Target, histone acetyltransferase HPA2 from Pseudomonadota: MNDAPEHDGTPDNLPDIEFQSPGRFSVHNPDSELPAPPTWEPAPFQLGAHSQLERFSDPETARAHALALMQQAARSLSLYSPDLEPWLYNYASIQDACTRLLLRHPQNRLRILVRDSSRAIKEGHRLLNLSRRLSSNCHIRLLNPDYPNPEQAFLLADQSGLLLRTEPAIPAGHTHYNDPGRVRQLQAQFDQAWDTSLSDPDLRSFLL

Starting minibinder: GEAEAEQEAKDKSELEWYRSTEKELREDLEGAEDEEDREAVAKILKELRANMRKFLARVRRRRRRSQ

Predicted complex (target, then binder):
């Protein structure tokens, strides 16, 4: 007996859903029911200039802020994450933004600290692949459990921007595009964690 | 003077970075196991080579001006 796949109908959260209804609707493009790769625009705020705090509570908005920060960074990105957060960062647009940054100048850097590398290694992750391909400019290390590294997640862009989620299990958080004081504080925390980080044998094996 | 020597050292270091990075990407391209990985590496390598050409052109213009 053949199980008929049940379409939930509308995946209302997908971007770029086109709707045309000249007396017949919704069936204009039957192949559009297939899951498309996620596409989204970066959030429309300028790194180094936009002063208002931007709160978010949903994954799509978090991705838009992350992309905006990564596309606009000119020198450095620092990423502090429990497991590289595939729902937020494992996308071609994110990888492309990071790649362009790293290829702009030999001193540009993406540094990644993770609490756990095993998910990214097992499932694959575009930023892990990038760290292998551009290993002199993109580095990933394991947080040292012997140090009090707070359980939070954040991304720092240059000396100006941050995306912070104080509870990494949920997508909610906030973004500052121009808060150099807060960025300095988190950068100091990141740099201390970086300096005490561990060489992960599983990461080393993958990166060779 | 010293500004020129410092610029030449930066140019040398930047060229070494391009050469080393290109070599590693070429090896990754040769070792790629599937088409998606091959395309990702090829895209990076193409952008690196374009940036390298711009860098070398800038170095050549500087050398012509100092002759």
């Amino acid at each position: 007996m053949n199980d008929a796949p049940e379409h939930d109908g509308t995946p209302d959260n997908l971007p770029d859903i086109e709707f045309q209804s000249p007396g017949r609707f919704s069936v204009h493009n039957p192949d559009s029911e297939l899951p498309a790769p996620p596409t989204w625009e970066p959030a429309p705020f300028q790194l180094g200039a936009h002063s208002q705090l931007e709160r978010f509570s949903d994954p799509e908005t978090a991705r838009a802020h992350a992309l905006a920060l990564m596309q606009q960074a000119a020198r450095s990105l620092s990423l502090y994450s429990p497991d590289l957060e595939p729902w937020l960062y494992n996308y071609a647009s994110i990888q492309d933004a990071c790649t362009r940054l790293l290829l702009r100048h030999p001193q540009n850097r993406l540094r990644i600290l993770v609490r756990d590398s095993s998910r990214a290694i097992k499932e694959g992750h575009r930023l892990l692949n990038l760290s292998r391909r551009l290993s002199s400019n993109c580095h990933i290390r394991l947080l040292n459990p012997d140090y009090p590294n707070p359980e939070q997640a954040f991304l720092l862009a240059d000396q100006s921007g941050l995306l912070l989620r104080t509870e990494p299990a949920i997508p909610a958080g906030h973004t500052h595009y121009n808060d150099p004081g807060r960025v300095r504080q988190l950068q100091a925390q990141f740099d201390q964690a970086w300096d005490t980080s561990l060489s992960d044998p599983d990461l080393r094996s993958f990166l060779l | 003077g010293e500004a020129e020597a410092e610029q030449e050292a930066k140019d040398k270091s930047e060229l070494e970075w391009y050469r080393s990075t290109e070599k590693e990407l070429r090896e990754d391209l040769e070792g790629a196991e599937d088409e998606e990985d091959r395309e990702a590496v090829a895209k990076i390598l193409k952008e690196l080579r374009a940036n390298m050409r711009k860098f070398l052109a800038r170095v050549r213009r500087r050398r012509r001006r100092s002759q």

All structures and binding changes here are computed predictions, not experimental observations.

## Mutant 1

Weaker or stronger: the binder with E16A+I44L+S66A?

Prediction: Much weaker. In the starting design, I44 on the binder's second helix rests against target T99, R133 and L134, while E16 and S66 make no lasting contact. The mutant cannot be placed reliably on the target, and the contacts do not explain why such mild changes cost so much.

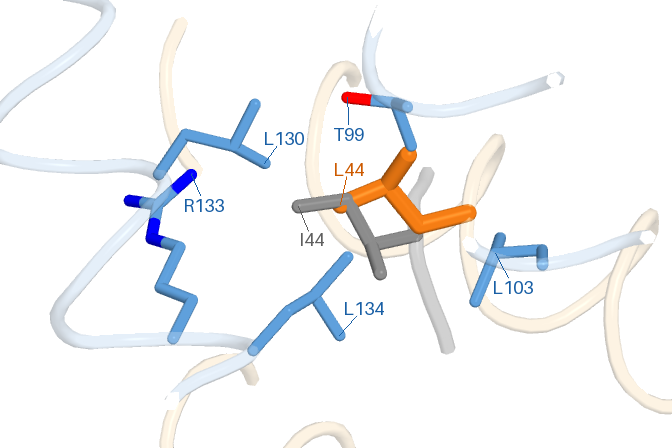
I44L beside target T99, L103, L130, R133 and L134, with the old side chain gray, the new one orange and target residues blue. Throughout, dashed lines are the polar contacts of just the one model drawn; some don't hold up in repeat predictions, and the text doesn't count them.

## Mutant 2

What verdict would you give L25F+D28Q+A40M for binding the target?

Prediction: Unfavourable; binding goes down. Position 25 on the first helix moves from target R133 to L134, and position 28 still only grazes R133. The longer M40 reaches target Q95, L130 and R133. The binder shifts, however: E47 gains target R100, but W17 loses target N137 and I44 loses target T99. The added bulk may unsettle the existing fit.

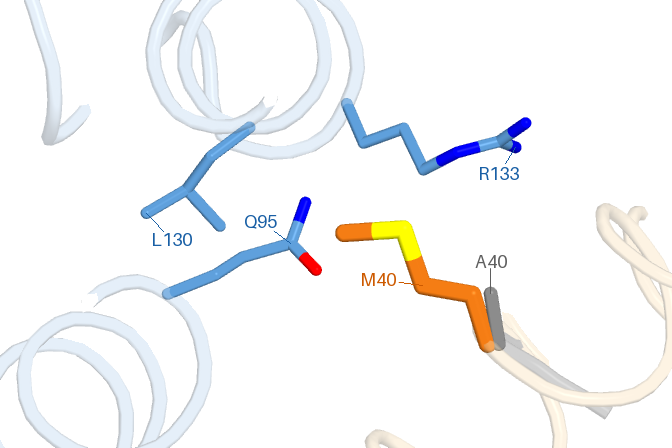
A40M near target Q95, L130 and R133, with the old binder overlaid on the new pose.

## Mutant 3

Is it true that W17A+E24T+E47W would leave binding unaffected?

Prediction: No, binding would drop sharply. In the incumbent, the best design so far, W17 lies against target L103, P106 and N137 and hydrogen-bonds to S136 and N137. E24 brushes target S135, and E47 touches target L103. No dependable pose emerges. Losing the large indole ring is a plausible cause, though it is not isolated.

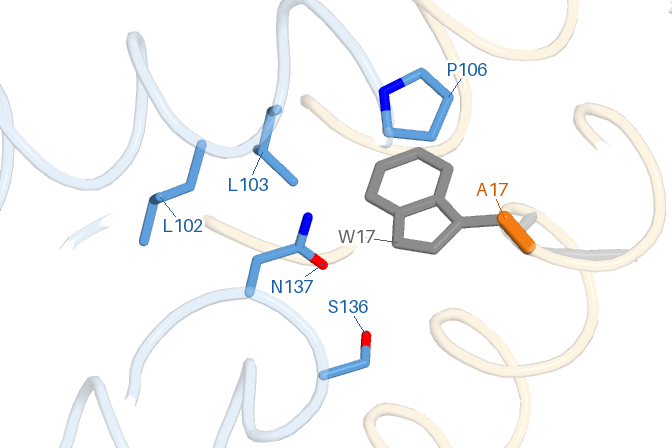
W17A near target L103, P106, S136 and N137, overlaid on the earlier pose.

## Mutant 4

Does W17V+D28Y+V41D+L48M disrupt the binder's association with the target?

Prediction: Yes, severely. Besides replacing W17, this alters D28 at the edge of target R133, V41 against R133, and L48 against target L103. The binding position becomes uncertain. Valine cannot reproduce tryptophan's broad surface or hydrogen bonding, and aspartate puts a charge at a packing position; either could contribute.

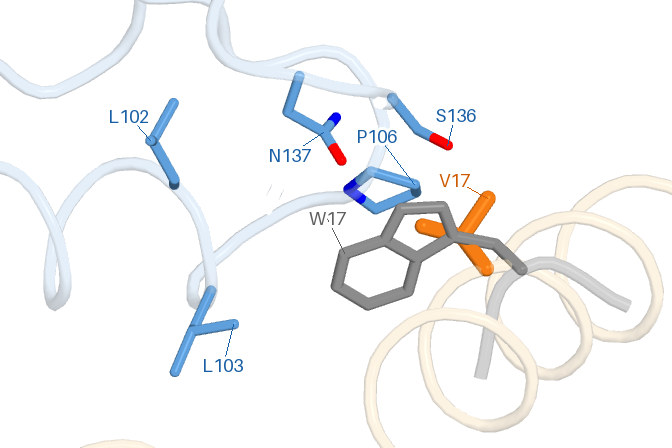
W17V beside target L103, P106, S136 and N137.

## Mutant 5

Is T21V+L25Y+E47Y good or bad news for binding?

Prediction: Bad news; binding suffers greatly. Beforehand, T21 skims target L134 and S136, L25 meets R133, and E47 meets L103. The mutant has no convincing placement. The tyrosines may be too bulky for these sites, but no new contacts are available to check that.

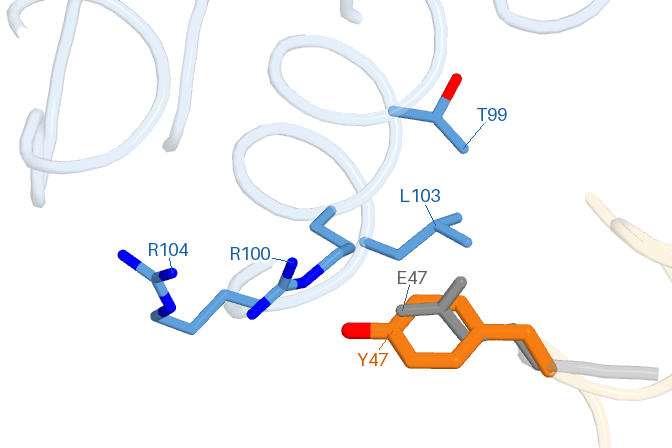
E47Y near target T99, R100, L103 and R104, overlaid on the earlier pose.

## Mutant 6

What happens to affinity when E47M is introduced?

Prediction: Affinity rises. Where glutamate touches only target L103, methionine also packs against T99 and R100. A flexible, nonpolar chain probably follows this target helix better than a charged one or the rigid rings tried earlier. The mutant becomes the incumbent.

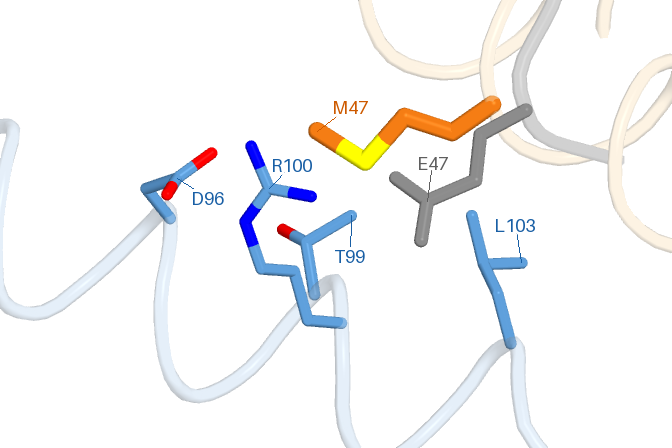
E47M beside target D96, T99, R100 and L103.

## Mutant 7

Weaker or stronger: the binder with E36G+D37E+V41L+K46R?

Prediction: Stronger. G36 gives up the salt bridge to target R126, which is evidently dispensable here. E37 keeps the bridge to target R133, L41 still packs against that arginine, and position 46 stays clear. Binder I44 trades target L134 for L103. The longer side chains at 37 and 41 may fit R133 more comfortably. All of these changes carry forward.

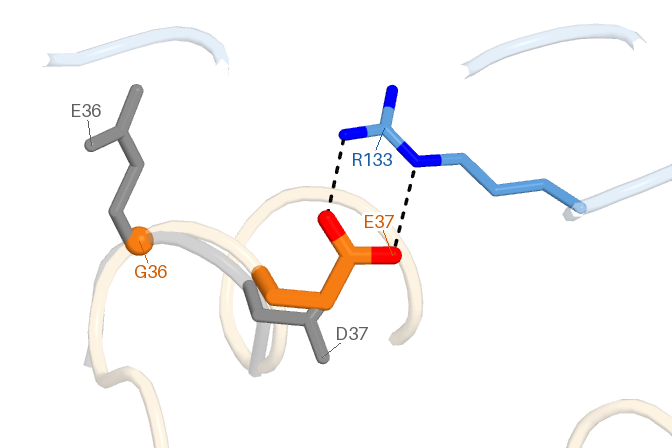
E36G and D37E with target R133, the old binder overlaid on the new pose.

## Mutant 8

What verdict would you give E37Y for binding the target?

Prediction: Very unfavourable; binding goes far down. Neutral tyrosine cannot replace glutamate's salt bridge to target R133, and the mutant finds no trustworthy pose. Since this change comes alone, it suggests that the charge pair is an important anchor, although the ring's bulk may also matter.

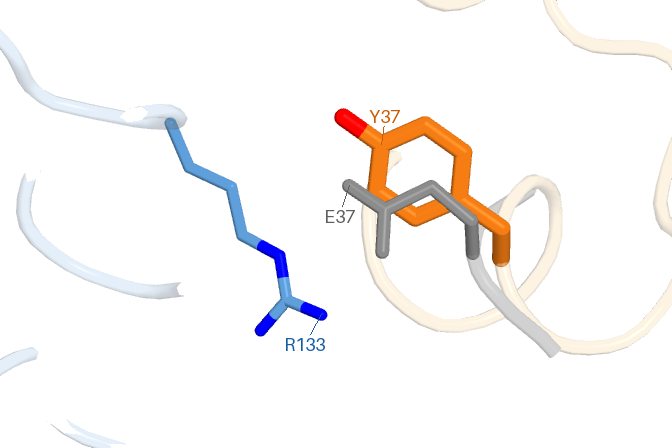
E37Y near target R133, overlaid on the earlier pose.

## Mutant 9

Is it true that E14Q+M52I+K54R would leave binding unaffected?

Prediction: No, binding would rise. Q14 retains glutamate's packing on target P106 and adds a hydrogen bond to the backbone of target R104, as does binder Y18. An amide can donate a hydrogen bond where a carboxylate cannot, which may explain the gain, though indirect effects from the noncontacting positions 52 and 54 remain possible. This is the new incumbent.

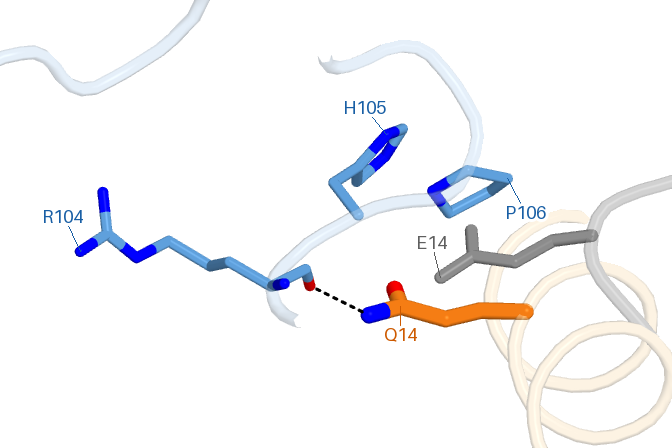
E14Q beside target R104, H105 and P106.

## Mutant 10

Does Q14W+D34T+E37W disrupt association with the target?

Prediction: Yes, badly. The changes remove the glutamine bonded to target R104, the glutamate paired with target R133, and a binder loop aspartate touching target P30. The model cannot settle on a complex. Losing the charge at 37 could be enough, as E37Y suggests.

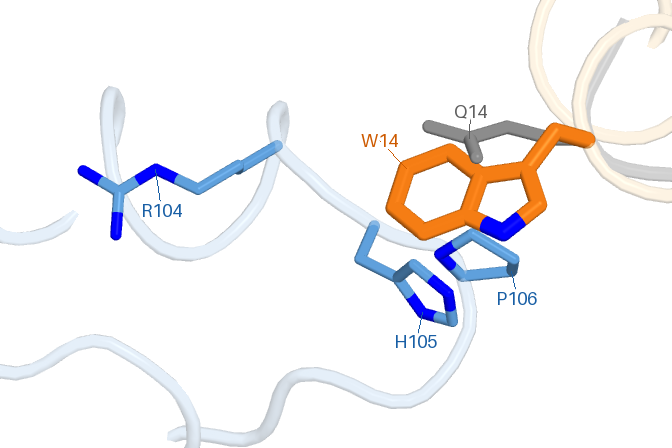
Q14W near target R104, H105 and P106, overlaid on the earlier pose.

## Mutant 11

Is R19K+T21L+A42R good or bad news for binding?

Prediction: Good news; binding rises. T21 has no stable contact in the incumbent, whereas L21 reaches target L134. Binder Y18 also gains a hydrogen bond to the backbone of target L103. Positions 19 and 42 stay off the interface, so the leucine-to-leucine packing is the likeliest contributor. The whole set is kept.

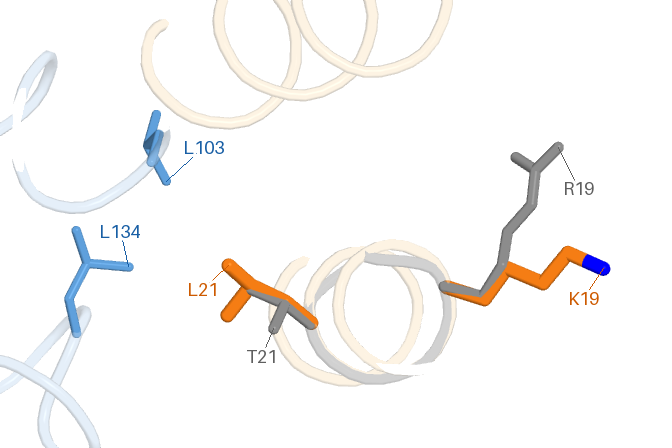
T21L and R19K with target L103 and L134, the old binder overlaid on the new pose.

## Mutant 12

What happens to affinity when G1S+I44L+N51A is introduced?

Prediction: Affinity rises. Position 44 keeps target R133 and exchanges L103 for L134. A51 packs on target L103 in place of asparagine's hydrogen bond to its backbone, and position 1 makes no contact. As the binder shifts, M47 gains target D96 and L25 leaves target L134. The small alanine may allow snugger seating. I44L also appears in the much weaker mutant 1, so its effect may depend on context. This mutant takes over as incumbent.

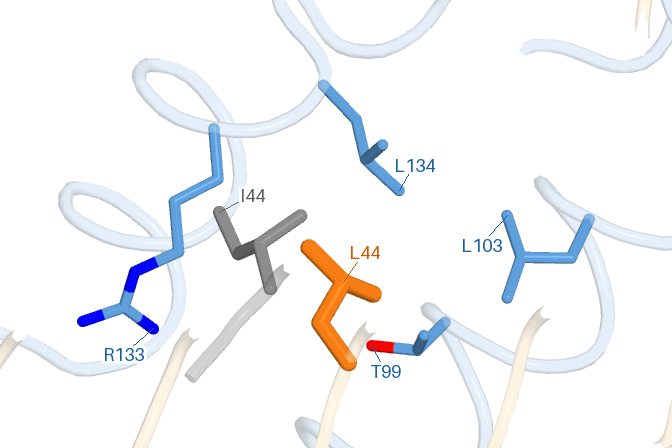
I44L beside target T99, L103, R133 and L134.

## Mutant 13

Weaker or stronger: the binder with Y18W+D34A+E37I?

Prediction: Much weaker. W18 keeps the backbone hydrogen bond to target L103 but loses the one to R104. I37 contacts target L207 and L208 instead of pairing with R133, and position 34 remains free. In the altered pose, Q14 leaves target P106 and A51 leaves target L103. The new nonpolar contacts apparently cannot repay these losses.

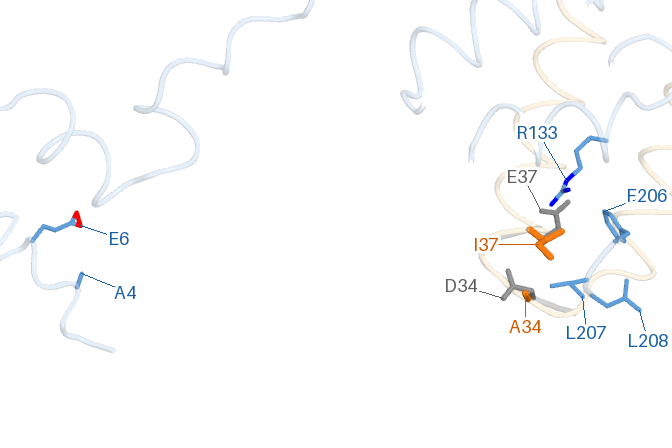
E37I and D34A with target residues including R133, L207 and L208.

## Mutant 14

What verdict would you give Q14F+D28E+D34E+L44W for binding the target?

Prediction: Strongly unfavourable; binding goes down. F14 keeps target H105 and P106 and adds Q107, but forfeits the R104 hydrogen bond. W44 extends its packing to target T99 and L130, E28 pairs with target R133, and E34 grazes target S32. The binder moves: L25 gains target R133 and R58 bonds to target R104's backbone, but E37 and L41 lose R133, and W17 loses target H105. The large rings may displace more valuable contacts than they create.

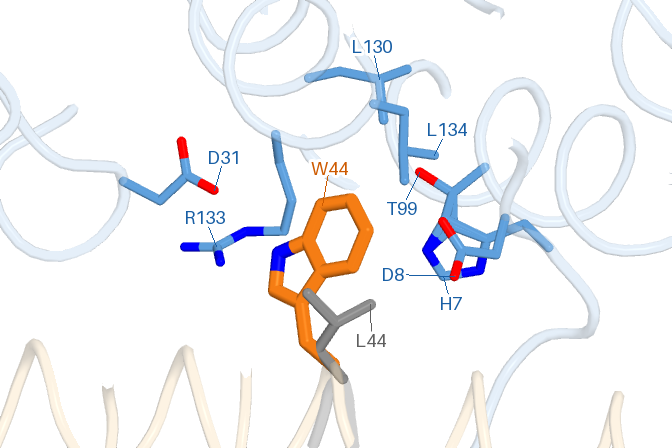
L44W near target T99, L130, R133 and L134, with the old binder overlaid on the new pose.

## Mutant 15

Is it true that L21I+A40V+L48I would leave binding unaffected?

Prediction: No, binding would drop. I21 only brushes target L103 and L134, losing leucine's packing on L134. V40 loses alanine's marginal touch on target R133, while I48 still meets L103. The pose changes, giving D28 a salt bridge to target R133 but parting L44 from target L134 and A51 from target L103. Each new side chain branches close to the backbone, which may suit these helical sites poorly.

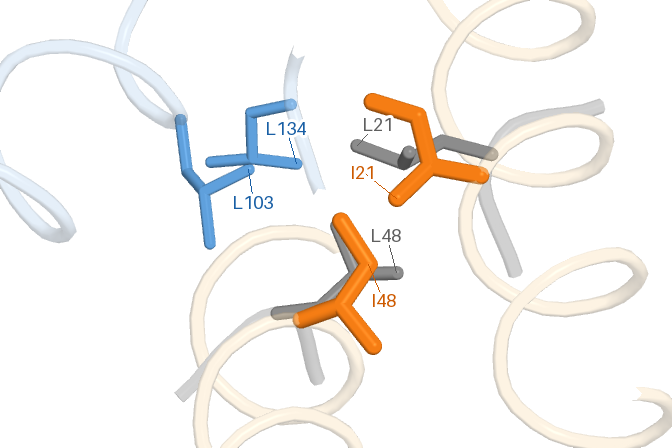
L21I and L48I beside target L103 and L134.

## What the target wants

The best design is mutant 12, which also carries the changes of mutants 6, 7, 9 and 11. It is predicted to bind far better than the start, with a confidently modelled interface.

Final sequence: SEAEAEQEAKDKSQLEWYKSLEKELREDLEGAEDEGEREALRKLLRMLRAAIRRFLARVRRRRRRSQ

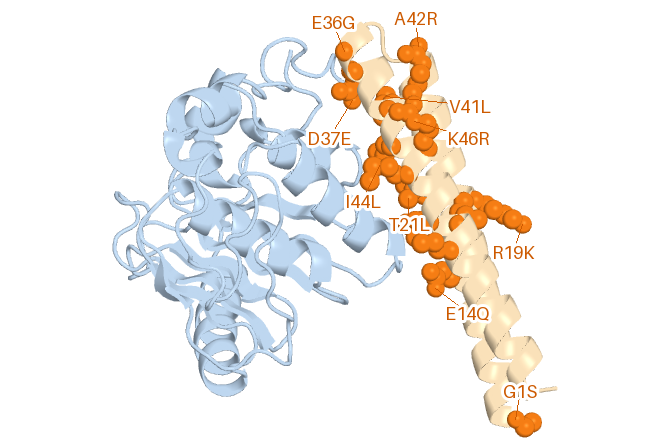
The final complex, target pale blue and binder pale orange, with side chains that differ from the start as orange spheres.

The predictions favor an acidic residue at binder position 37 to pair with target R133, while K43 pairs with target D96. They favor nonpolar packing around these charges: L21 and L44 on target L134, L41 and L44 on R133, flexible M47 along D96 and T99, and L48 and small A51 on L103. On the first helix, they favor W17 across target L103, H105 and P106, with Q14 hydrogen-bonding to the backbone of target R104 and Y18 to that of L103 and R104.

The clearest thing to avoid is losing the acid at 37. Shrinking W17, placing aromatic rings at 14, 25, 44 or 47, and swapping leucine for isoleucine at 21 and 48 also accompany weaker predicted binding, though only in combination with other changes.